# Reading a minibinder interface on a GIY-YIG protein

The target was a GIY-YIG domain-containing protein from Bacillota, possibly a single domain of it, and the binder was a 71-residue minibinder.

Target sequence: MRYEEKIKIAKESGITIPEGILNKNIVGIYEFFKIKGNEEFCFYIGKSTDIVYRLLGSSSGHIYMYINNNFSKTVPLKIKEYRDDGYDIKVKIIEVDYSDNSFSKAAHRLALVELQEIVKYQEMGQCQFQVPEGVGTNEEKFWTENYKKE

Starting design: NNFSSGGPPTPDERELLEEYLALLEYQYEYARRILDAAIAAGRSRREVQEARDRADHYRGEIEEVRAELAQ

A model of the two together, with the target as the first chain:
Amino acid sequence: MRYEEKIKIAKESGITIPEGILNKNIVGIYEFFKIKGNEEFCFYIGKSTDIVYRLLGSSSGHIYMYINNNFSKTVPLKIKEYRDDGYDIKVKIIEVDYSDNSFSKAAHRLALVELQEIVKYQEMGQCQFQVPEGVGTNEEKFWTENYKKE
Amino acid sequence: NNFSSGGPPTPDERELLEEYLALLEYQYEYARRILDAAIAAGRSRREVQEARDRADHYRGEIEEVRAELAQ
């Protein structure tokens, strides 16, 4: 299934995705909100060096898993629970500059923006009890497999 | 510990790391309060372990960032 088709199905399923996300690769933060009336409530924040893949990828994309009826992970399960309870879902994206010569600086800048957003929403009583997804373990394995020299 | 260009953090990198550390410390204290409350309330073993894992995550990140800053 092509990304354009996935976006169309997601919209038909009550999930609002920002326009133009397929125009370029986006490194940054994605934020999930449940929507009822004019109220927005943030329930999940994550980071990725490939936002489109993280949301729509066939293997483990959060939104793709939901539209494919796969609720084996936290985010698709929360989307299902909120949709079943009458909430619409909204995704916001914050692009983060990753063009640094230092991988460590680029990676920490991305992690800092994610944590800033988590703290922001936790202070509003939203996005509570979240640990940043993939901090340390999953990103370290990816770096080890793709960047570490032997 | 070669997360930087192979030497101590530059001034710009140090400023970034210090800001990140401050937020990690804030999150650790929050996670600790949740863990302590869960223990005091006699929550299930699973709930206490989840709270402990959150606190341990932030403690590990803090230790890593502090080591980088000490270069």

All structures and outcomes here are a model's predictions, untested by experiment.

The binder's first helix lay along a target helix. Its L16, Y20, L23 and L24 covered a largely nonpolar stretch around target H108, L112 and L115, while its E13, E19, Y26 and Q27 made hydrogen bonds. From the second helix, R54, H57 and Y58 met a target loop carrying F129, V131 and P132. Each step mutated one binder residue in the running best, initially this design.

## 1. L23F

Binder L23, midway along the first helix, rested against target L115 and Q116. Phenylalanine came out far behind in the prediction. The model could not place the variant reliably, perhaps because the rigid ring was too bulky to fit between the helices.

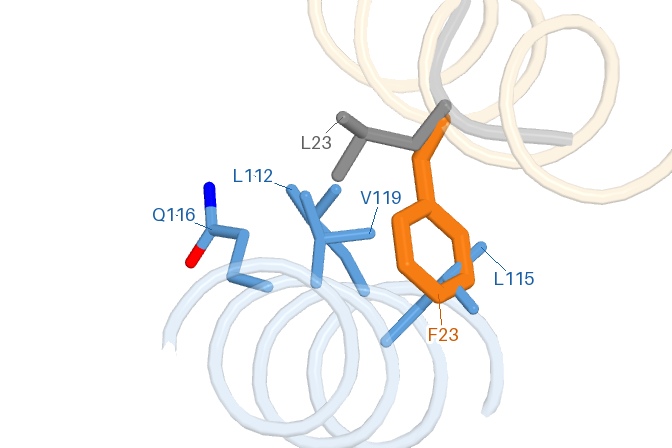
L23F overlaid on the earlier pose, with the old side chain gray, the new one orange, and target L112, L115, Q116 and V119 blue. Dashes in these pictures mark polar contacts in a single prediction; the text follows the consensus of the predictions, so the two can differ.

## 2. E13P

Early in the first helix, E13 hydrogen-bonded to target S102 and leaned on K105. Proline was computed to be strongly unfavorable, leaving no dependable pose. It cannot make glutamate's hydrogen bond and may also have distorted the backbone.

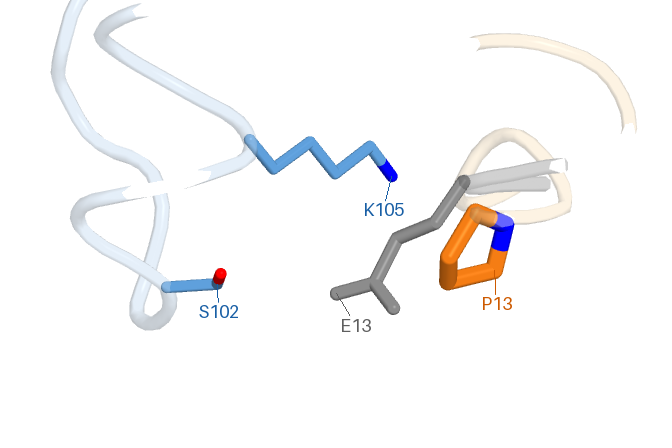
E13P overlaid on the earlier pose, beside target S102 and K105.

## 3. Y30A

Farther along that helix, Y30 lay against target Q122. With alanine, the design was much less likely to bind, by the model. Its placement became uncertain, suggesting that a methyl group could not fill in for the ring.

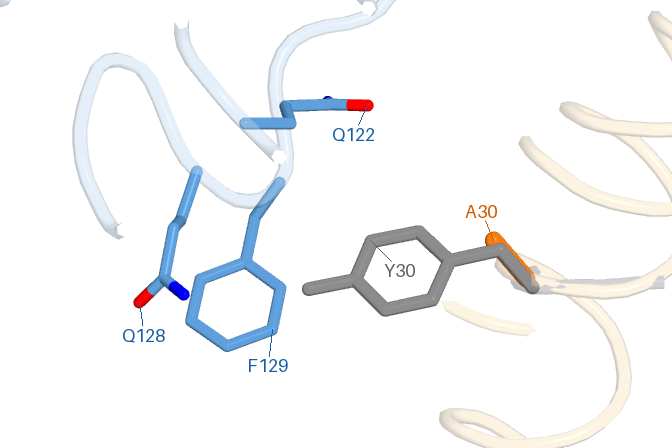
Y30A overlaid on the earlier pose, near target Q122, Q128 and F129.

## 4. Q27N

Q27, in the first helix, touched target L115 and V119 and hydrogen-bonded to Q122. Asparagine fell far behind in the prediction, with no trustworthy pose. It keeps the amide but is one carbon shorter, so it probably lacked the reach.

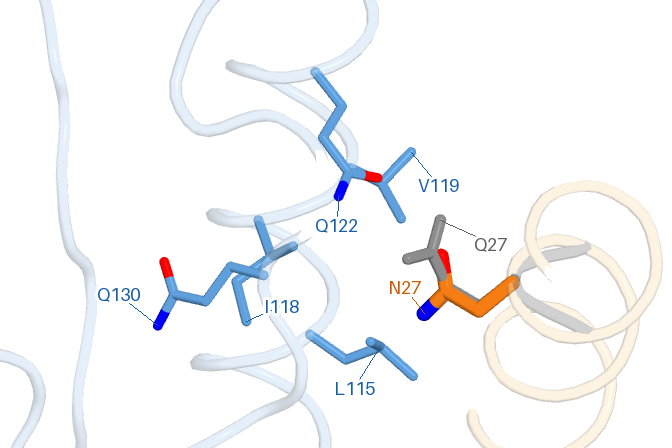
Q27N overlaid on the earlier pose, among target L115, V119 and Q122.

## 5. Q27Y

Tyrosine next replaced the same glutamine, the partner of target Q122. This mutation was computed to be highly unfavorable. No convincing complex emerged; a large ring may have crowded a site that needed the right shape as well as reach.

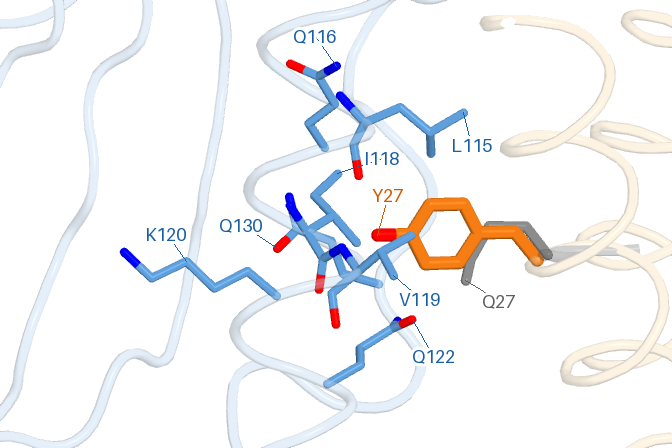
Q27Y overlaid on the earlier pose, with target L115, I118, V119 and Q122.

## 6. Y58F

In the second helix, Y58 sat against target P132. Phenylalanine came out about level in the prediction and was not kept. Its ring touched target V131 and P132, so the missing hydroxyl apparently mattered little.

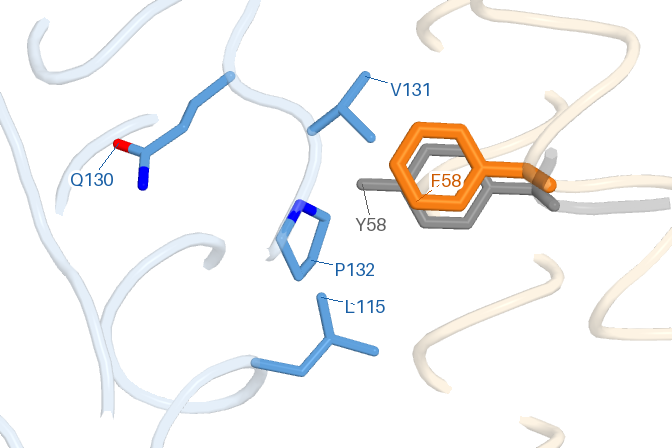
Y58F beside target V131 and P132.

## 7. E61L

E61, also in the second helix, had no consistent contact with the target. With leucine the modelled interface improved, and this variant became the running best.

L61 only grazed target P132 and G134. Elsewhere, binder H57 gained a hydrogen bond to the P132 backbone, binder Y58 reached target V131, and binder D12 met target K105. Binder L16, Q27 and I34 lost contact with target L112, L115 and F129, respectively. A nonpolar side chain may have settled beside the loop more easily than a charged one, which prefers to stay hydrated.

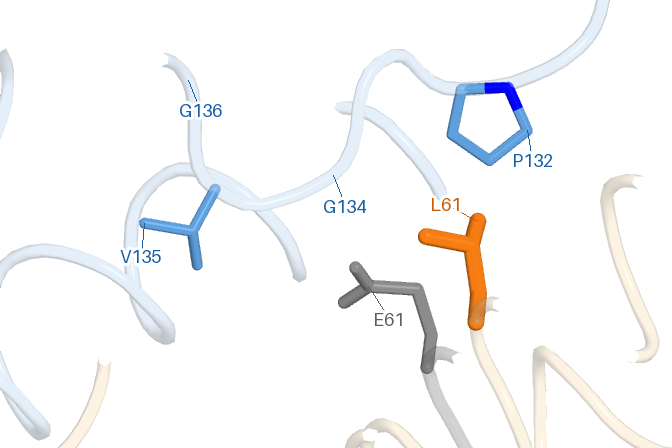
E61L near target P132, G134, V135 and G136.

## 8. Q27N

With L61 in place, binder Q27 still touched target V119 and hydrogen-bonded to Q122. Asparagine again made the design much less likely to bind, by the model. The pose was unresolved, consistent with the shorter amide falling short in either background.

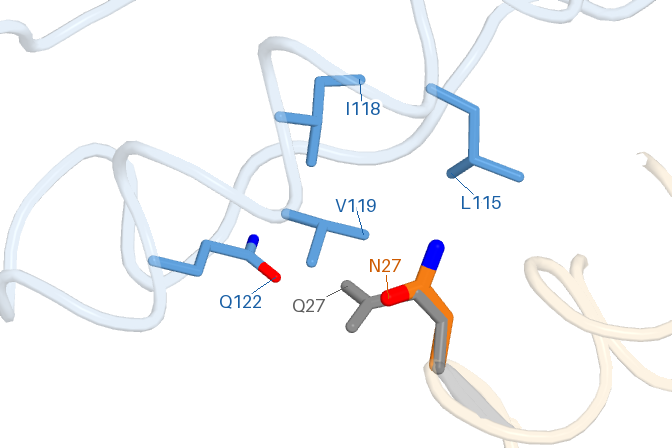
Q27N overlaid on the earlier pose, facing target L115, I118, V119 and Q122.

## 9. Q27D

Aspartate was then tried in place of Q27, beside target V119 and Q122. It finished far behind in the prediction and could not be positioned with confidence. It shares asparagine's short reach and adds a charge, probably unwelcome among nonpolar neighbors.

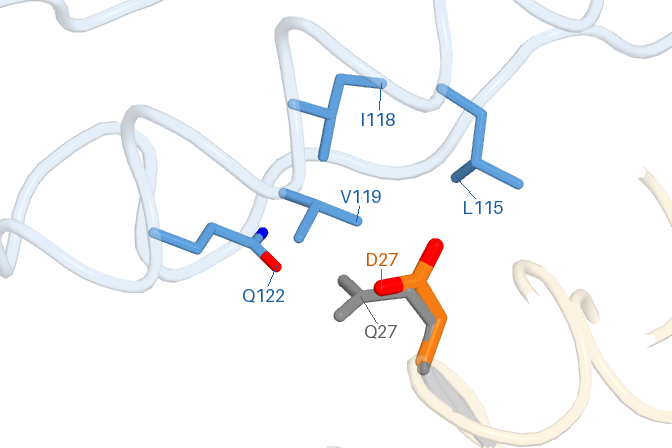
Q27D overlaid on the earlier pose, near target L115, V119 and Q122.

## 10. L24V

L24, in the first helix, contacted target L115. With valine, the modelled interface deteriorated sharply. Yet V24 kept that contact, and binder Q27 and I34 regained target L115 and F129, so the contacts did not explain the result. Valine's weaker preference for helices is one possible cause.

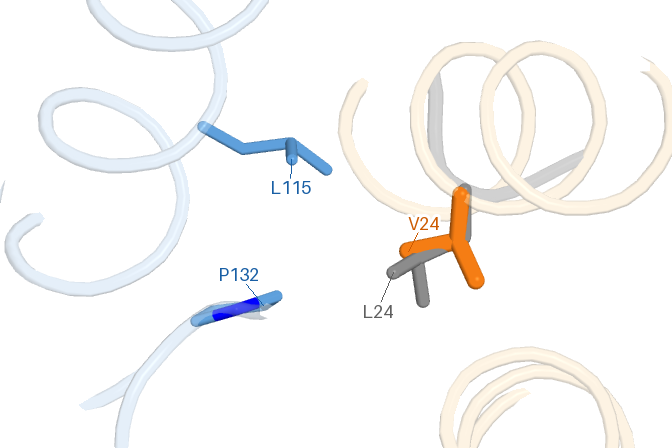
L24V with target L115 and P132.

## 11. Y58V

Binder Y58 now lay against both target V131 and P132. Valine came out far ahead in the prediction and joined L61 in the running best.

V58 retained only the V131 contact. Binder L61 settled against target G134, binder I34 recovered target F129, and binder Q27 traded target V119 for L115. Since removing just the hydroxyl had changed little, losing the ring's bulk may have let the binder fit the loop better, although phenylalanine was tested before L61 was present.

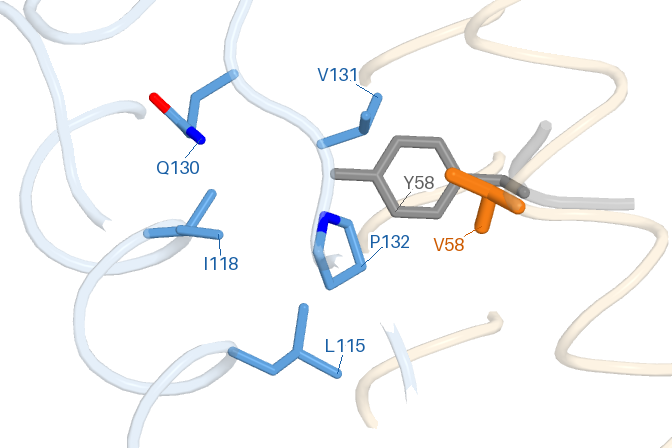
Y58V among target L115, Q130, V131 and P132.

## 12. D12L

Near the start of the first helix, D12 rested against target K105 and formed a salt bridge with it. Leucine was computed to be very unfavorable. It merely brushed K105, while binder E13 and L23 lost target S104 and V119, respectively. Removing the charge pair probably loosened this end of the helix.

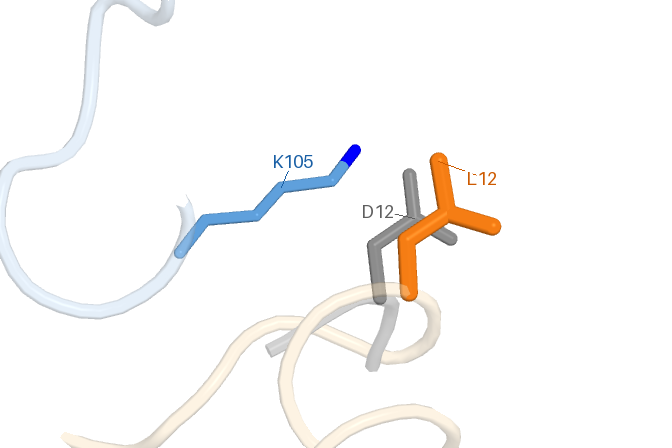
D12L beside target K105.

## 13. L16S

One turn along, L16 nestled among target K105, H108 and R109. Serine left the design far less likely to bind, by the model. The binder adopted a different pose, in which S16 just grazed the target's S58. A small polar group presumably could not replace leucine as an anchor.

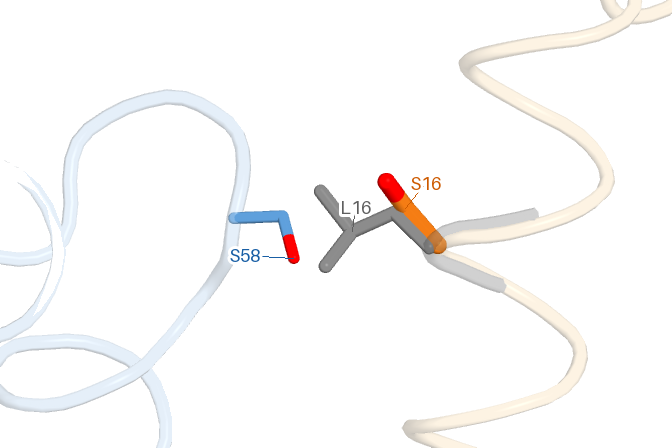
L16S near target S58, with the old binder overlaid on the new pose.

## 14. Y30R

Binder Y30 by now touched target Q122 and Q128. Arginine was computed to be roughly neutral and was not carried forward. It kept both contacts and hydrogen-bonded to the side chain and backbone of Q128. Binder E19 and H57 also gained hydrogen bonds, but D12, E13 and L23 lost some packing, perhaps cancelling the benefit. Set beside alanine, this suggested that side-chain size mattered more than aromaticity here.

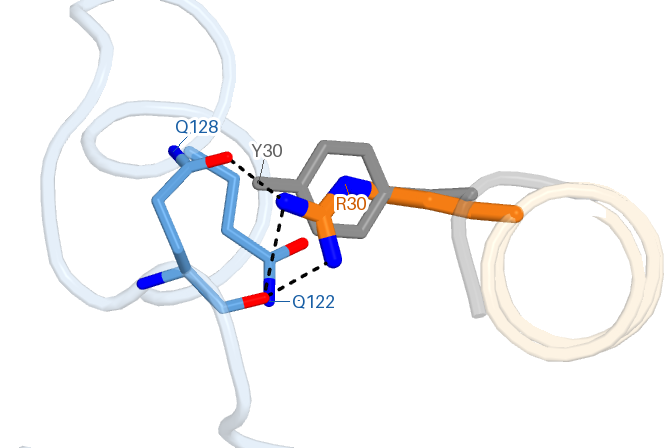
Y30R with target Q122 and Q128.

## 15. E29R

E29, in the first helix, made no lasting target contact. Arginine left the prediction essentially unchanged, and the running best stood. R29 did not engage the target either, which likely explains why reversing the charge was tolerated.

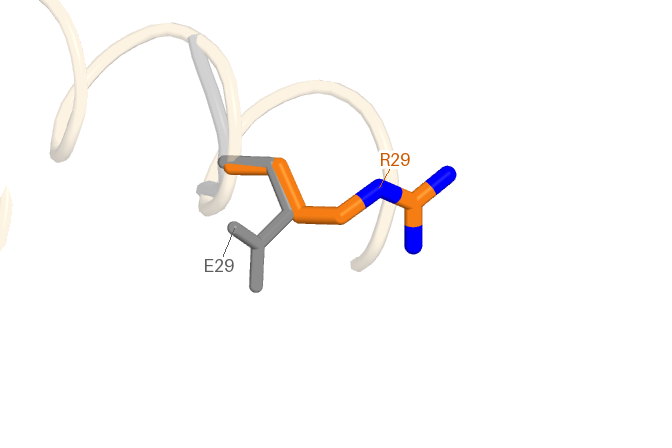
E29R, with no target residue close enough to draw.

## 16. D12W

Tryptophan replaced binder D12, the salt-bridge partner of target K105. The modelled interface deteriorated markedly. The ring lay against K105, but the salt bridge was gone, and binder E13, L16 and L23 lost target S104, K105 and V119, respectively. As with leucine, nonpolar contact seemed a poor substitute for a negative charge.

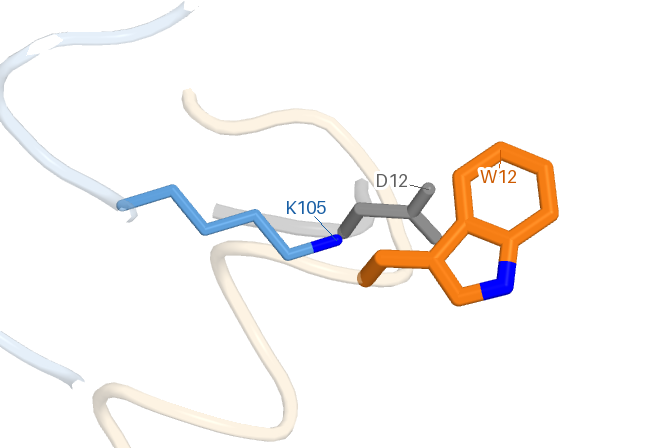
D12W beside target K105.

## What this target wants from a binder

The best design carried E61L and Y58V and came out far ahead of the start in the prediction.

Final sequence: NNFSSGGPPTPDERELLEEYLALLEYQYEYARRILDAAIAAGRSRREVQEARDRADHVRGLIEEVRAELAQ

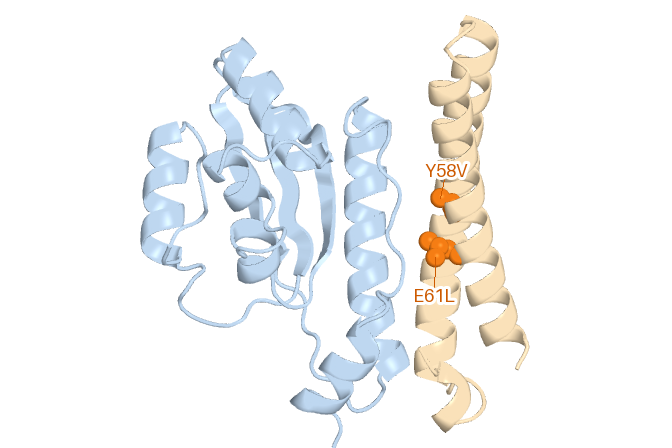
The final complex, with the target pale blue, the binder pale orange, and the Y58V and E61L side chains as orange spheres.

Along the target helix, the predictions favored leucines at binder positions 16, 23 and 24. Binder Y20 also covered much of this surface, though it was never varied. Polar partners appeared just as important: binder D12 for target K105, E13 for target S102, and Q27 for target Q122. Position 30 suited a large side chain, either tyrosine or arginine. Against the target loop from V131 to G134, the model preferred aliphatic residues, with valine at binder position 58 and leucine at 61.

The predictions argued against nonpolar replacements at 12, proline at 13, smaller side chains at 16, 24, 27 or 30, and aromatic rings at 23 or 27.